A lone tryptophan sits among the methionines and charged side chains of a mostly helical site on a DUF5611 family protein from a Thermoplasmatota archaeon. This protein is the target of an 80-residue minibinder. All structures and outcomes here come from a structural model, so they are likely but unverified predictions.

Target sequence: MGKQRYDVKRGHFENIEGEKLKELMDETFHEVKEEEEKLIVDKDGAISHLEVWTEGRTGLWIDLEMNKDVGDDVAMETISKWNDFLEEATGFTAKERKKRAKKNAKEEG

Starting binder sequence: EEELEKYYLKVYEKLKNNKKKKLLRYAYNEFVDSYDPQSYYAFYVAARMIASGKSKEKIIEFVKKFDSDVDEEDLEELLQ

Predicted structure:
Amino acid sequence: MGKQRYDVKRGHFENIEGEKLKELMDETFHEVKEEEEKLIVDKDGAISHLEVWTEGRTGLWIDLEMNKDVGDDVAMETISKWNDFLEEATGFTAKERKKRAKKNAKEEG
Amino acid sequence: EEELEKYYLKVYEKLKNNKKKKLLRYAYNEFVDSYDPQSYYAFYVAARMIASGKSKEKIIEFVKKFDSDVDEEDLEELLQ
Repeated sequence: MGKQRYDVKRGHFENIEGEKLKELMDETFHEVKEEEEKLIVDKDGAISHLEVWTEGRTGLWIDLEMNKDVGDDVAMETISKWNDFLEEATGFTAKERKKRAKKNAKEEG
Repeated sequence: EEELEKYYLKVYEKLKNNKKKKLLRYAYNEFVDSYDPQSYYAFYVAARMIASGKSKEKIIEFVKKFDSDVDEEDLEELLQ
């Protein structure tokens, strides 16, 4: 796992601005902490460590570590919550994020 | 990293069922090309489910949760 940047859909940043991102994370994960400008989850389901922060109004940074030793049901639930969170936070569906990631990787290479 | 590809090939070689091999390849192509950290983990979980003999219904449910765009009928055909 590792550090990844996701595009935030134009006009969507107001939905995560200020305290709203933490409110969304609180709805999704347990015991969300805020340090400096990062939101941190130390353990939730298959997540062993998660840091979330914004980059301007167009980017959302994620630093994610997953636990390979959890059961399938826990892993599935965690991935489902994660996808729901990312869609709410970025305004893009998983398909849209995949398409944008492929395009961004190709343009950098 | 290429660690995920090594895991894919290891599981692929151990599978005896051609339908399971096709499903593993489908999952690899769908999940790895996204460049998301969760996509790599999702493939790991899917491969583990396939290798351990989880039901078709459970594997389909998992793939749909990760990729809401996937057609369940296409997955069903792969799993027959």

That tryptophan is the target's W82. At the start, the binder's third helix lies against it and the nearby target residues M66, A75 and I79, while the fourth helix covers the target's M76. Substitutions always refer to the binder, and each candidate is made from, and compared with, the best design so far.

## Candidate 1

D36T and Y41F together improve predicted binding. In the third helix, F41 keeps the tyrosine's packing against target A46, M66, N67, K68, A75 and I79 and adds V70, while giving up a hydrogen bond to the N67 backbone. This largely nonpolar pocket may suit a ring without a hydroxyl. Loop residue 36 also shifts from target Y6 to Q4, so credit cannot be divided. Both substitutions are kept.

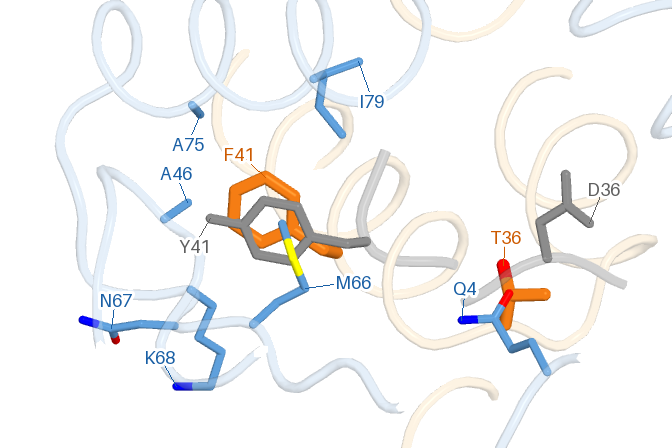
Y41F and D36T near target Q4, M66, A75 and I79, with old side chains gray, new ones orange and target residues blue. Dashes in these pictures mark polar contacts in a single prediction; the text counts only contacts that most of the models share.

## Candidate 2

With E30V, F41S and Y44L, predicted affinity is far lower. The model finds no reliable placement for the binder, so only the old contacts can guide us. Serine is probably too small and polar for F41's pocket, and valine cannot replace E30's salt bridge to target K98.

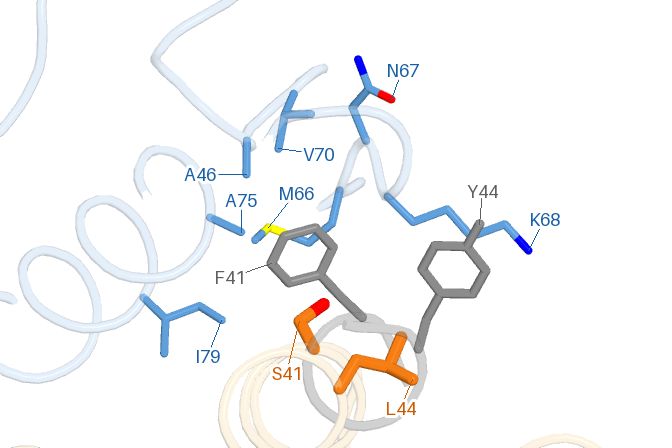
F41S and Y44L near target M66, K68 and I79.

## Candidate 3

Q38M and D67R leave predicted binding about unchanged. In the third helix, M38 trades hydrogen bonds with target Q4 and Y6 for broader packing on L64, M66, I79 and W82. R67, however, replaces a salt bridge to target K98 with a like charge beside it. A gain and a loss may cancel, and neither substitution is retained.

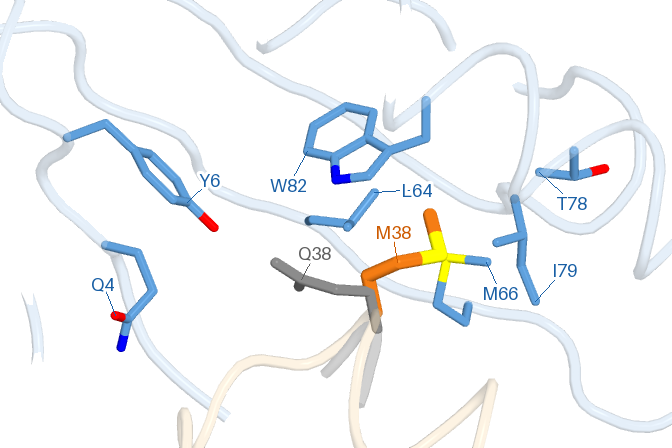
Q38M among target L64, M66, I79 and W82.

## Candidate 4

The combination of S34V, F41P and K65R is predicted to bind much worse. No dependable complex emerges. Proline is the likeliest culprit, since it removes the ring from the pocket and tends to disrupt a helix from within.

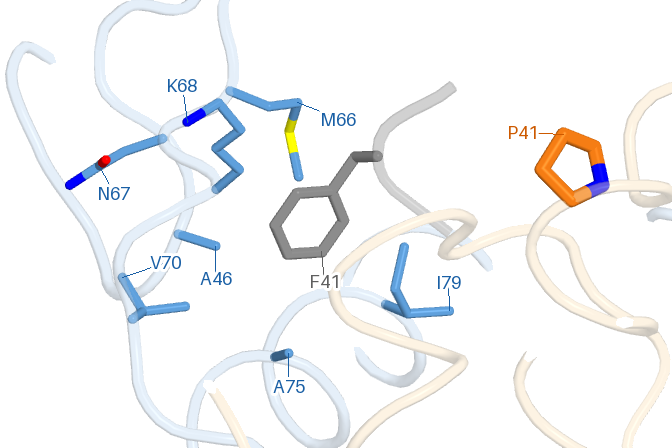
F41P, overlaid on the earlier pose, near target M66, A75 and I79.

## Candidate 5

D33Q, R48H, M49K and F66M are expected to reduce affinity sharply. The binding arrangement becomes uncertain. Previously, R48 in the third helix bonded to the backbone of target K68 and V70 and paired with D72. Histidine is shorter and mostly uncharged, so probably cannot do both. D33Q also removes the charge that paired with target K102.

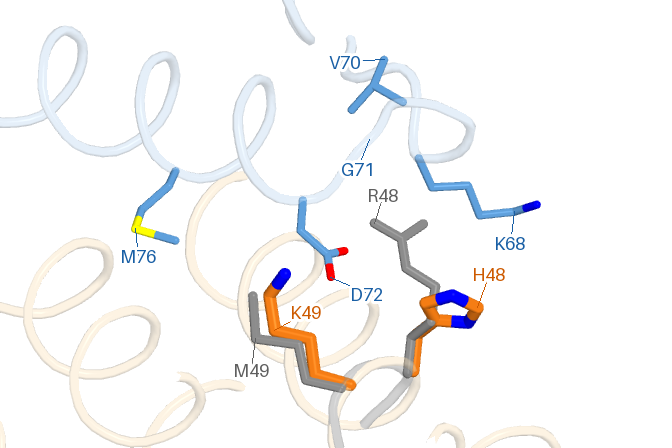
R48H and M49K, overlaid on the earlier pose, near target K68, V70 and D72.

## Candidate 6

Predicted affinity is higher with E1S, Q38M, F62L and V63L. M38 again settles against target L64, M66, I79 and W82, this time with the binder's D67 intact. L62, in the fourth helix, keeps only target M76 as a partner, and positions 1 and 63 make no lasting contact. Methionine's flexible, nonpolar chain is a plausible source of the gain, though it is not isolated. All four substitutions carry forward.

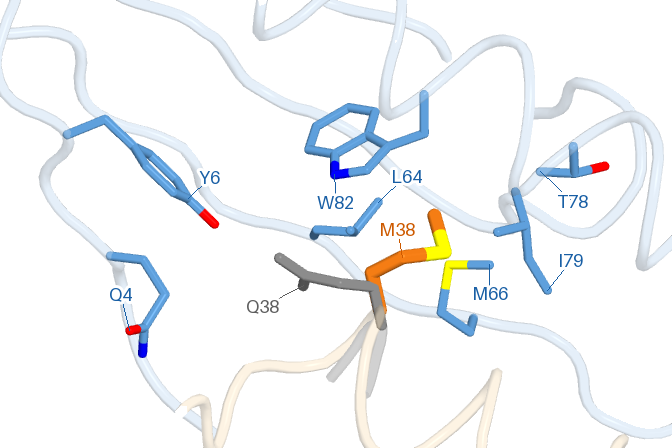
Q38M beside target L64, M66, I79 and W82.

## Candidate 7

A candidate carrying F41H, Y44R, E61Q and L62A scores far below the best design so far. H41 retains target M66, A75 and I79 but loses A46 and K68, suggesting that a smaller, polar ring fills the pocket poorly. Positions 61 and 62 both let go of target M76, and R44 brings positive charge against target K68.

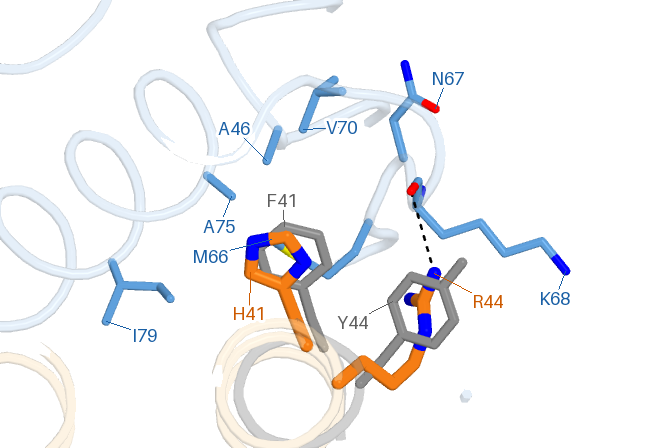
F41H and Y44R near target A46, M66 and K68.

## Candidate 8

Predicted binding is greatly reduced by E30P, Y44R, R48E and K58L. The model cannot place this binder with confidence. E48 would put a negative charge beside target D72, L58 cannot pair with target D73, and proline lacks the amide hydrogen that helical backbones normally use. Any of these could contribute.

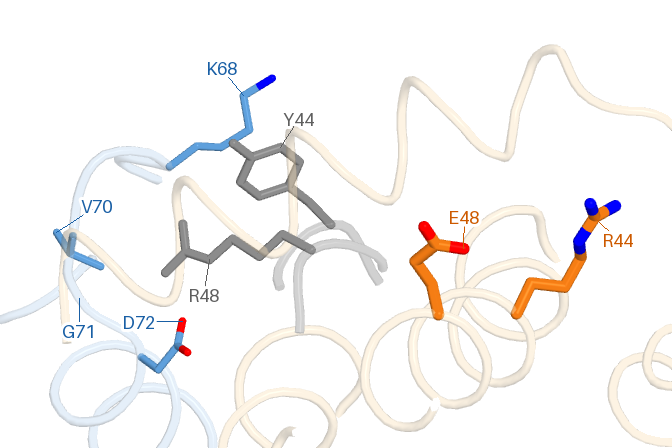
R48E and Y44R, overlaid on the earlier pose, near target K68 and D72.

## Candidate 9

S34Y, M38F, L62F and D67Q lower predicted affinity. F38 touches the same target residues as methionine, but the neighboring binder P37 loses target L64, perhaps displaced by the rigid ring. Q67 gives up the salt bridge to target K98. New packing by Y34 on target K98 and F62 on target I79 apparently does not compensate.

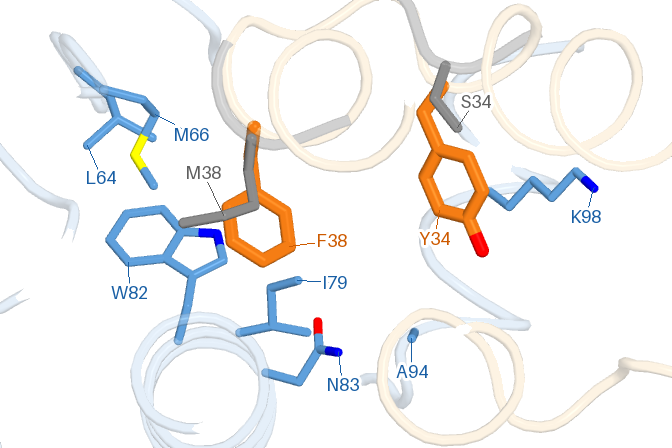
M38F and S34Y near target L64, W82 and K98.

## Candidate 10

With P37T, K54R, E61K and F66M, predicted affinity stays about level. T37, at the start of the third helix, keeps its packing on target M1 and L64 and adds a backbone hydrogen bond to Q4. R54 preserves the salt bridge to target D72, and K61 still rests on target M76. Position 66 loses its backbone bond to target N83, possibly offsetting the gain. The set is not adopted.

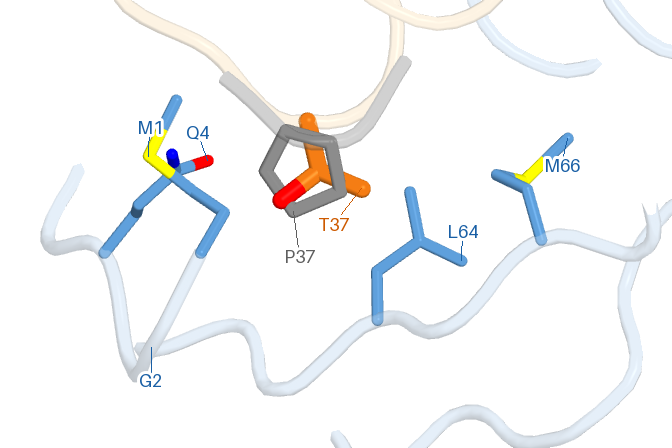
P37T near target M1, Q4 and L64.

## Candidate 11

Y35I with F41I is predicted to bind far worse. I41 holds target M66 and K68 but no longer reaches A46, A75 or I79, while I35 gains a backbone bond to target Q4. Isoleucine is nonpolar too, so the pocket seems to need the length and flat shape of phenylalanine.

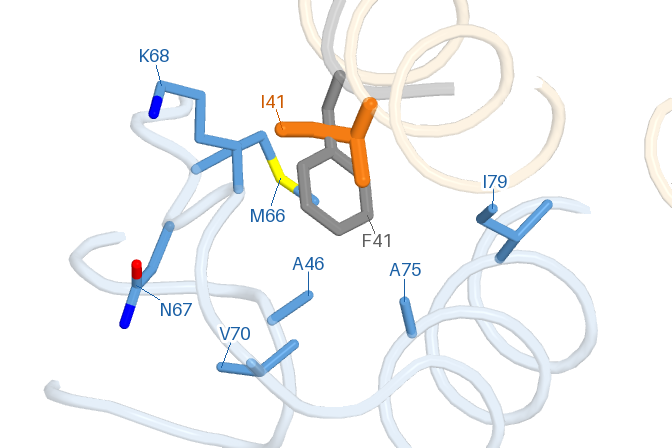
F41I near target A46, M66, A75 and I79.

## Candidate 12

M38F, Y40D, K58E and K65R reduce predicted binding. F38 shifts toward target N83 and off L64 and M66. D40 abandons target M1, and E58 loses the salt bridge to target D73, whose charge it now shares. The cost may be spread across these losses.

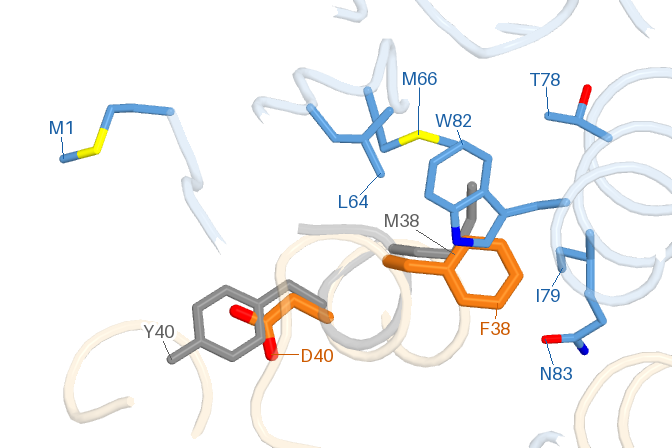
M38F and Y40D near target M1, L64, M66 and W82.

## Candidate 13

Pairing M38F with K65F is expected to reduce affinity. F38 misses target M66, and binder P37 again loses target L64. In the fourth helix, F65 picks up target I79 but drops M76 and the backbone bond to N83. Each candidate containing F38 has fallen behind, which suggests a poor fit, although it always comes with other substitutions.

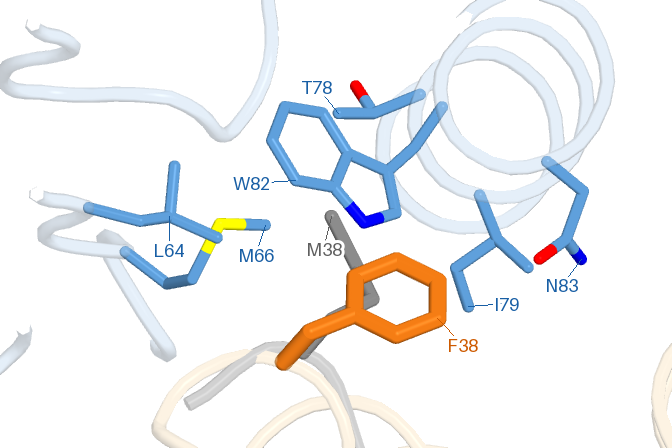
M38F near target L64, M66, I79 and W82.

## Candidate 14

T36F, Y40W and Y44W score below the best design so far. F36 only grazes the target's N-terminal residues, W40 loses target M1, and W44 merely keeps target K68. The extra bulk seems to buy little useful packing.

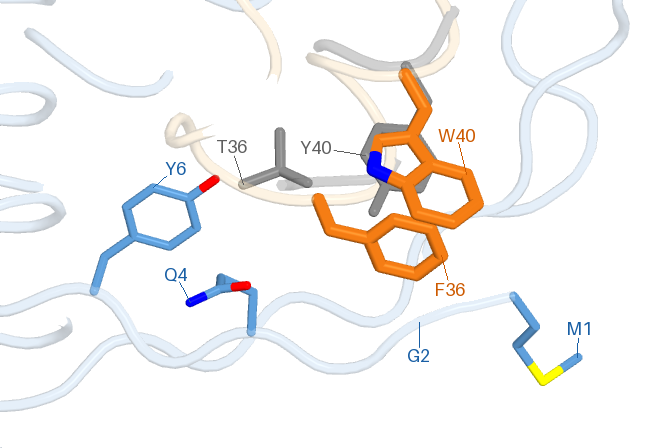
T36F and Y40W near target M1, G2 and Q4.

## Candidate 15

E30Y, T36E and P37T greatly improve predicted binding. Where threonine hardly touched the target, E36 packs on Y6 and forms a salt bridge with R97. T37 bonds to target Q4 through both backbone and side chain, and binder Y35 gains a backbone bond to Q4 and packing on target A101 and A105. Y30 keeps the backbone bond to target K98 without the salt bridge.

P37T brought no net gain in candidate 10, so it may depend on its new neighbors, or the other substitutions may matter more. All three are kept.

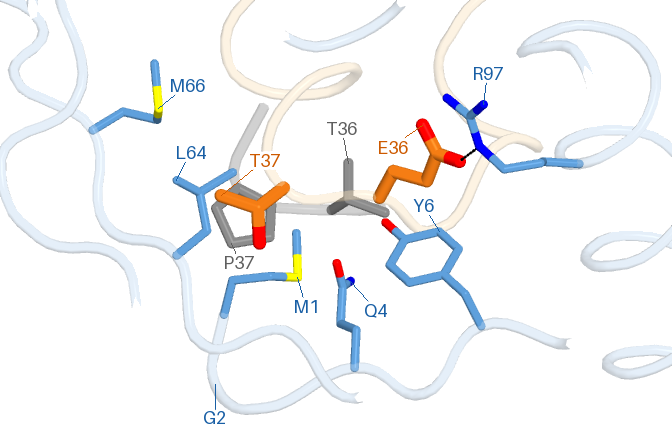
P37T and T36E near target Q4, Y6 and R97.

## Candidate 16

Predicted affinity is much lower with S1D, Y40K and K65A. The long K65 side chain lay across target M76 and I79 and hydrogen-bonded to S80; alanine loses those interactions while still touching S80. K40 also leaves target M1. These losses probably matter more than position 1, which stays clear of the interface.

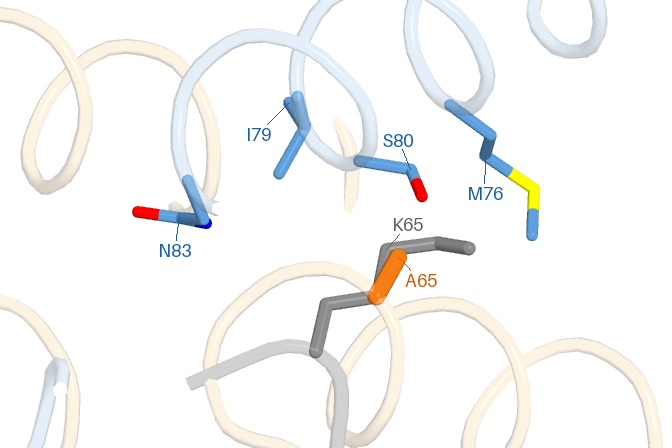
K65A near target M76, I79 and S80.

## Candidate 17

Y30W, M38L, R48N and D67W are predicted to bind much worse. L38 keeps target I79 and W82 but not L64 or M66, probably because leucine is shorter and branched. N48 loses the arginine's whole network with target K68, V70 and D72, and W67 forfeits a salt bridge to target K95.

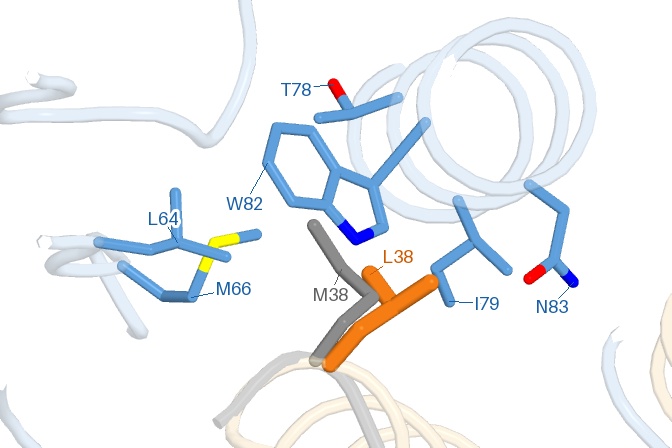
M38L near target L64, M66, I79 and W82.

## Candidate 18

With D33E, E36T, Y40A and Y44Q, predicted binding is strongly reduced. Returning to T36 removes the salt bridge to target R97, consistent with a role for glutamate in the earlier gain. A40 loses target M1, Q44 only brushes target K68, and E33 moves its salt bridge from target K102 to K98.

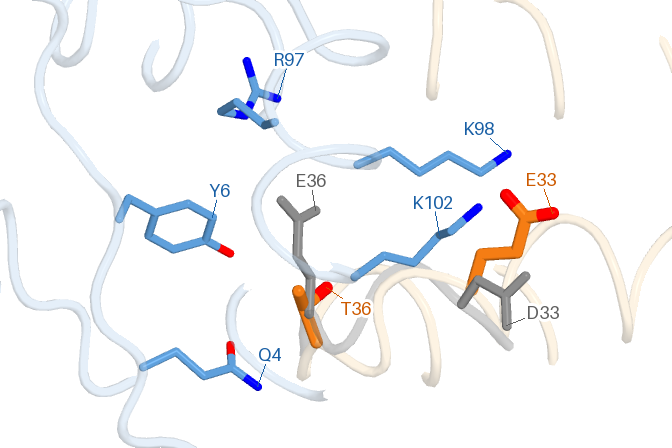
D33E and E36T near target Y6, R97, K98 and K102.

## What this target wants

Candidate 15 is the best design overall, with a confidently modelled interface and far higher predicted affinity than the start. It differs from the start by E1S, E30Y, D36E, P37T, Q38M, Y41F, F62L and V63L.

Final binder sequence: SEELEKYYLKVYEKLKNNKKKKLLRYAYNYFVDSYETMSYFAFYVAARMIASGKSKEKIIELLKKFDSDVDEEDLEELLQ

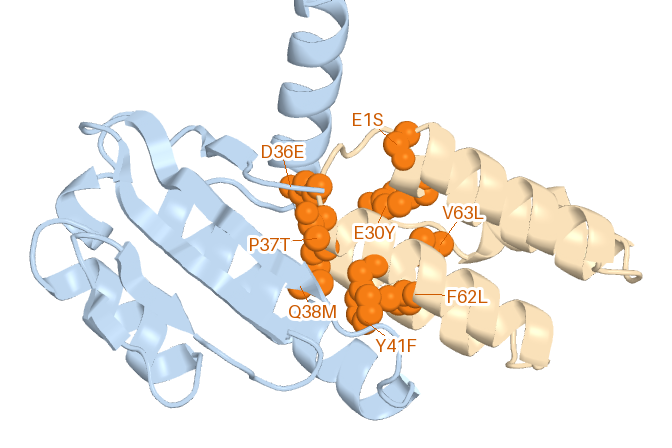
The final complex, with the target pale blue, the binder pale orange and side chains that differ from the start as orange spheres.

The predictions favor a nonpolar center on the binder's third helix: phenylalanine at 41 against target A46, M66, A75 and I79, and methionine at 38 spanning target L64 to W82. Around it, they favor glutamate at 36 for target R97, threonine at 37 for target Q4, and arginine at 48 for target D72 and the adjoining backbone. Tyrosines at binder 40 and 44 cover target M1 and K68, lysine at 65 lies along the target's M76 to S80, and aspartates at 33 and 67 meet target K102 and K95.

Because substitutions came in groups, these preferences are inferences. The predictions argue against small, polar or branched residues or proline at 41, phenylalanine or leucine at 38, shortening 48 or 65, replacing Y40 or Y44, and placing acidic side chains beside target D72 and D73.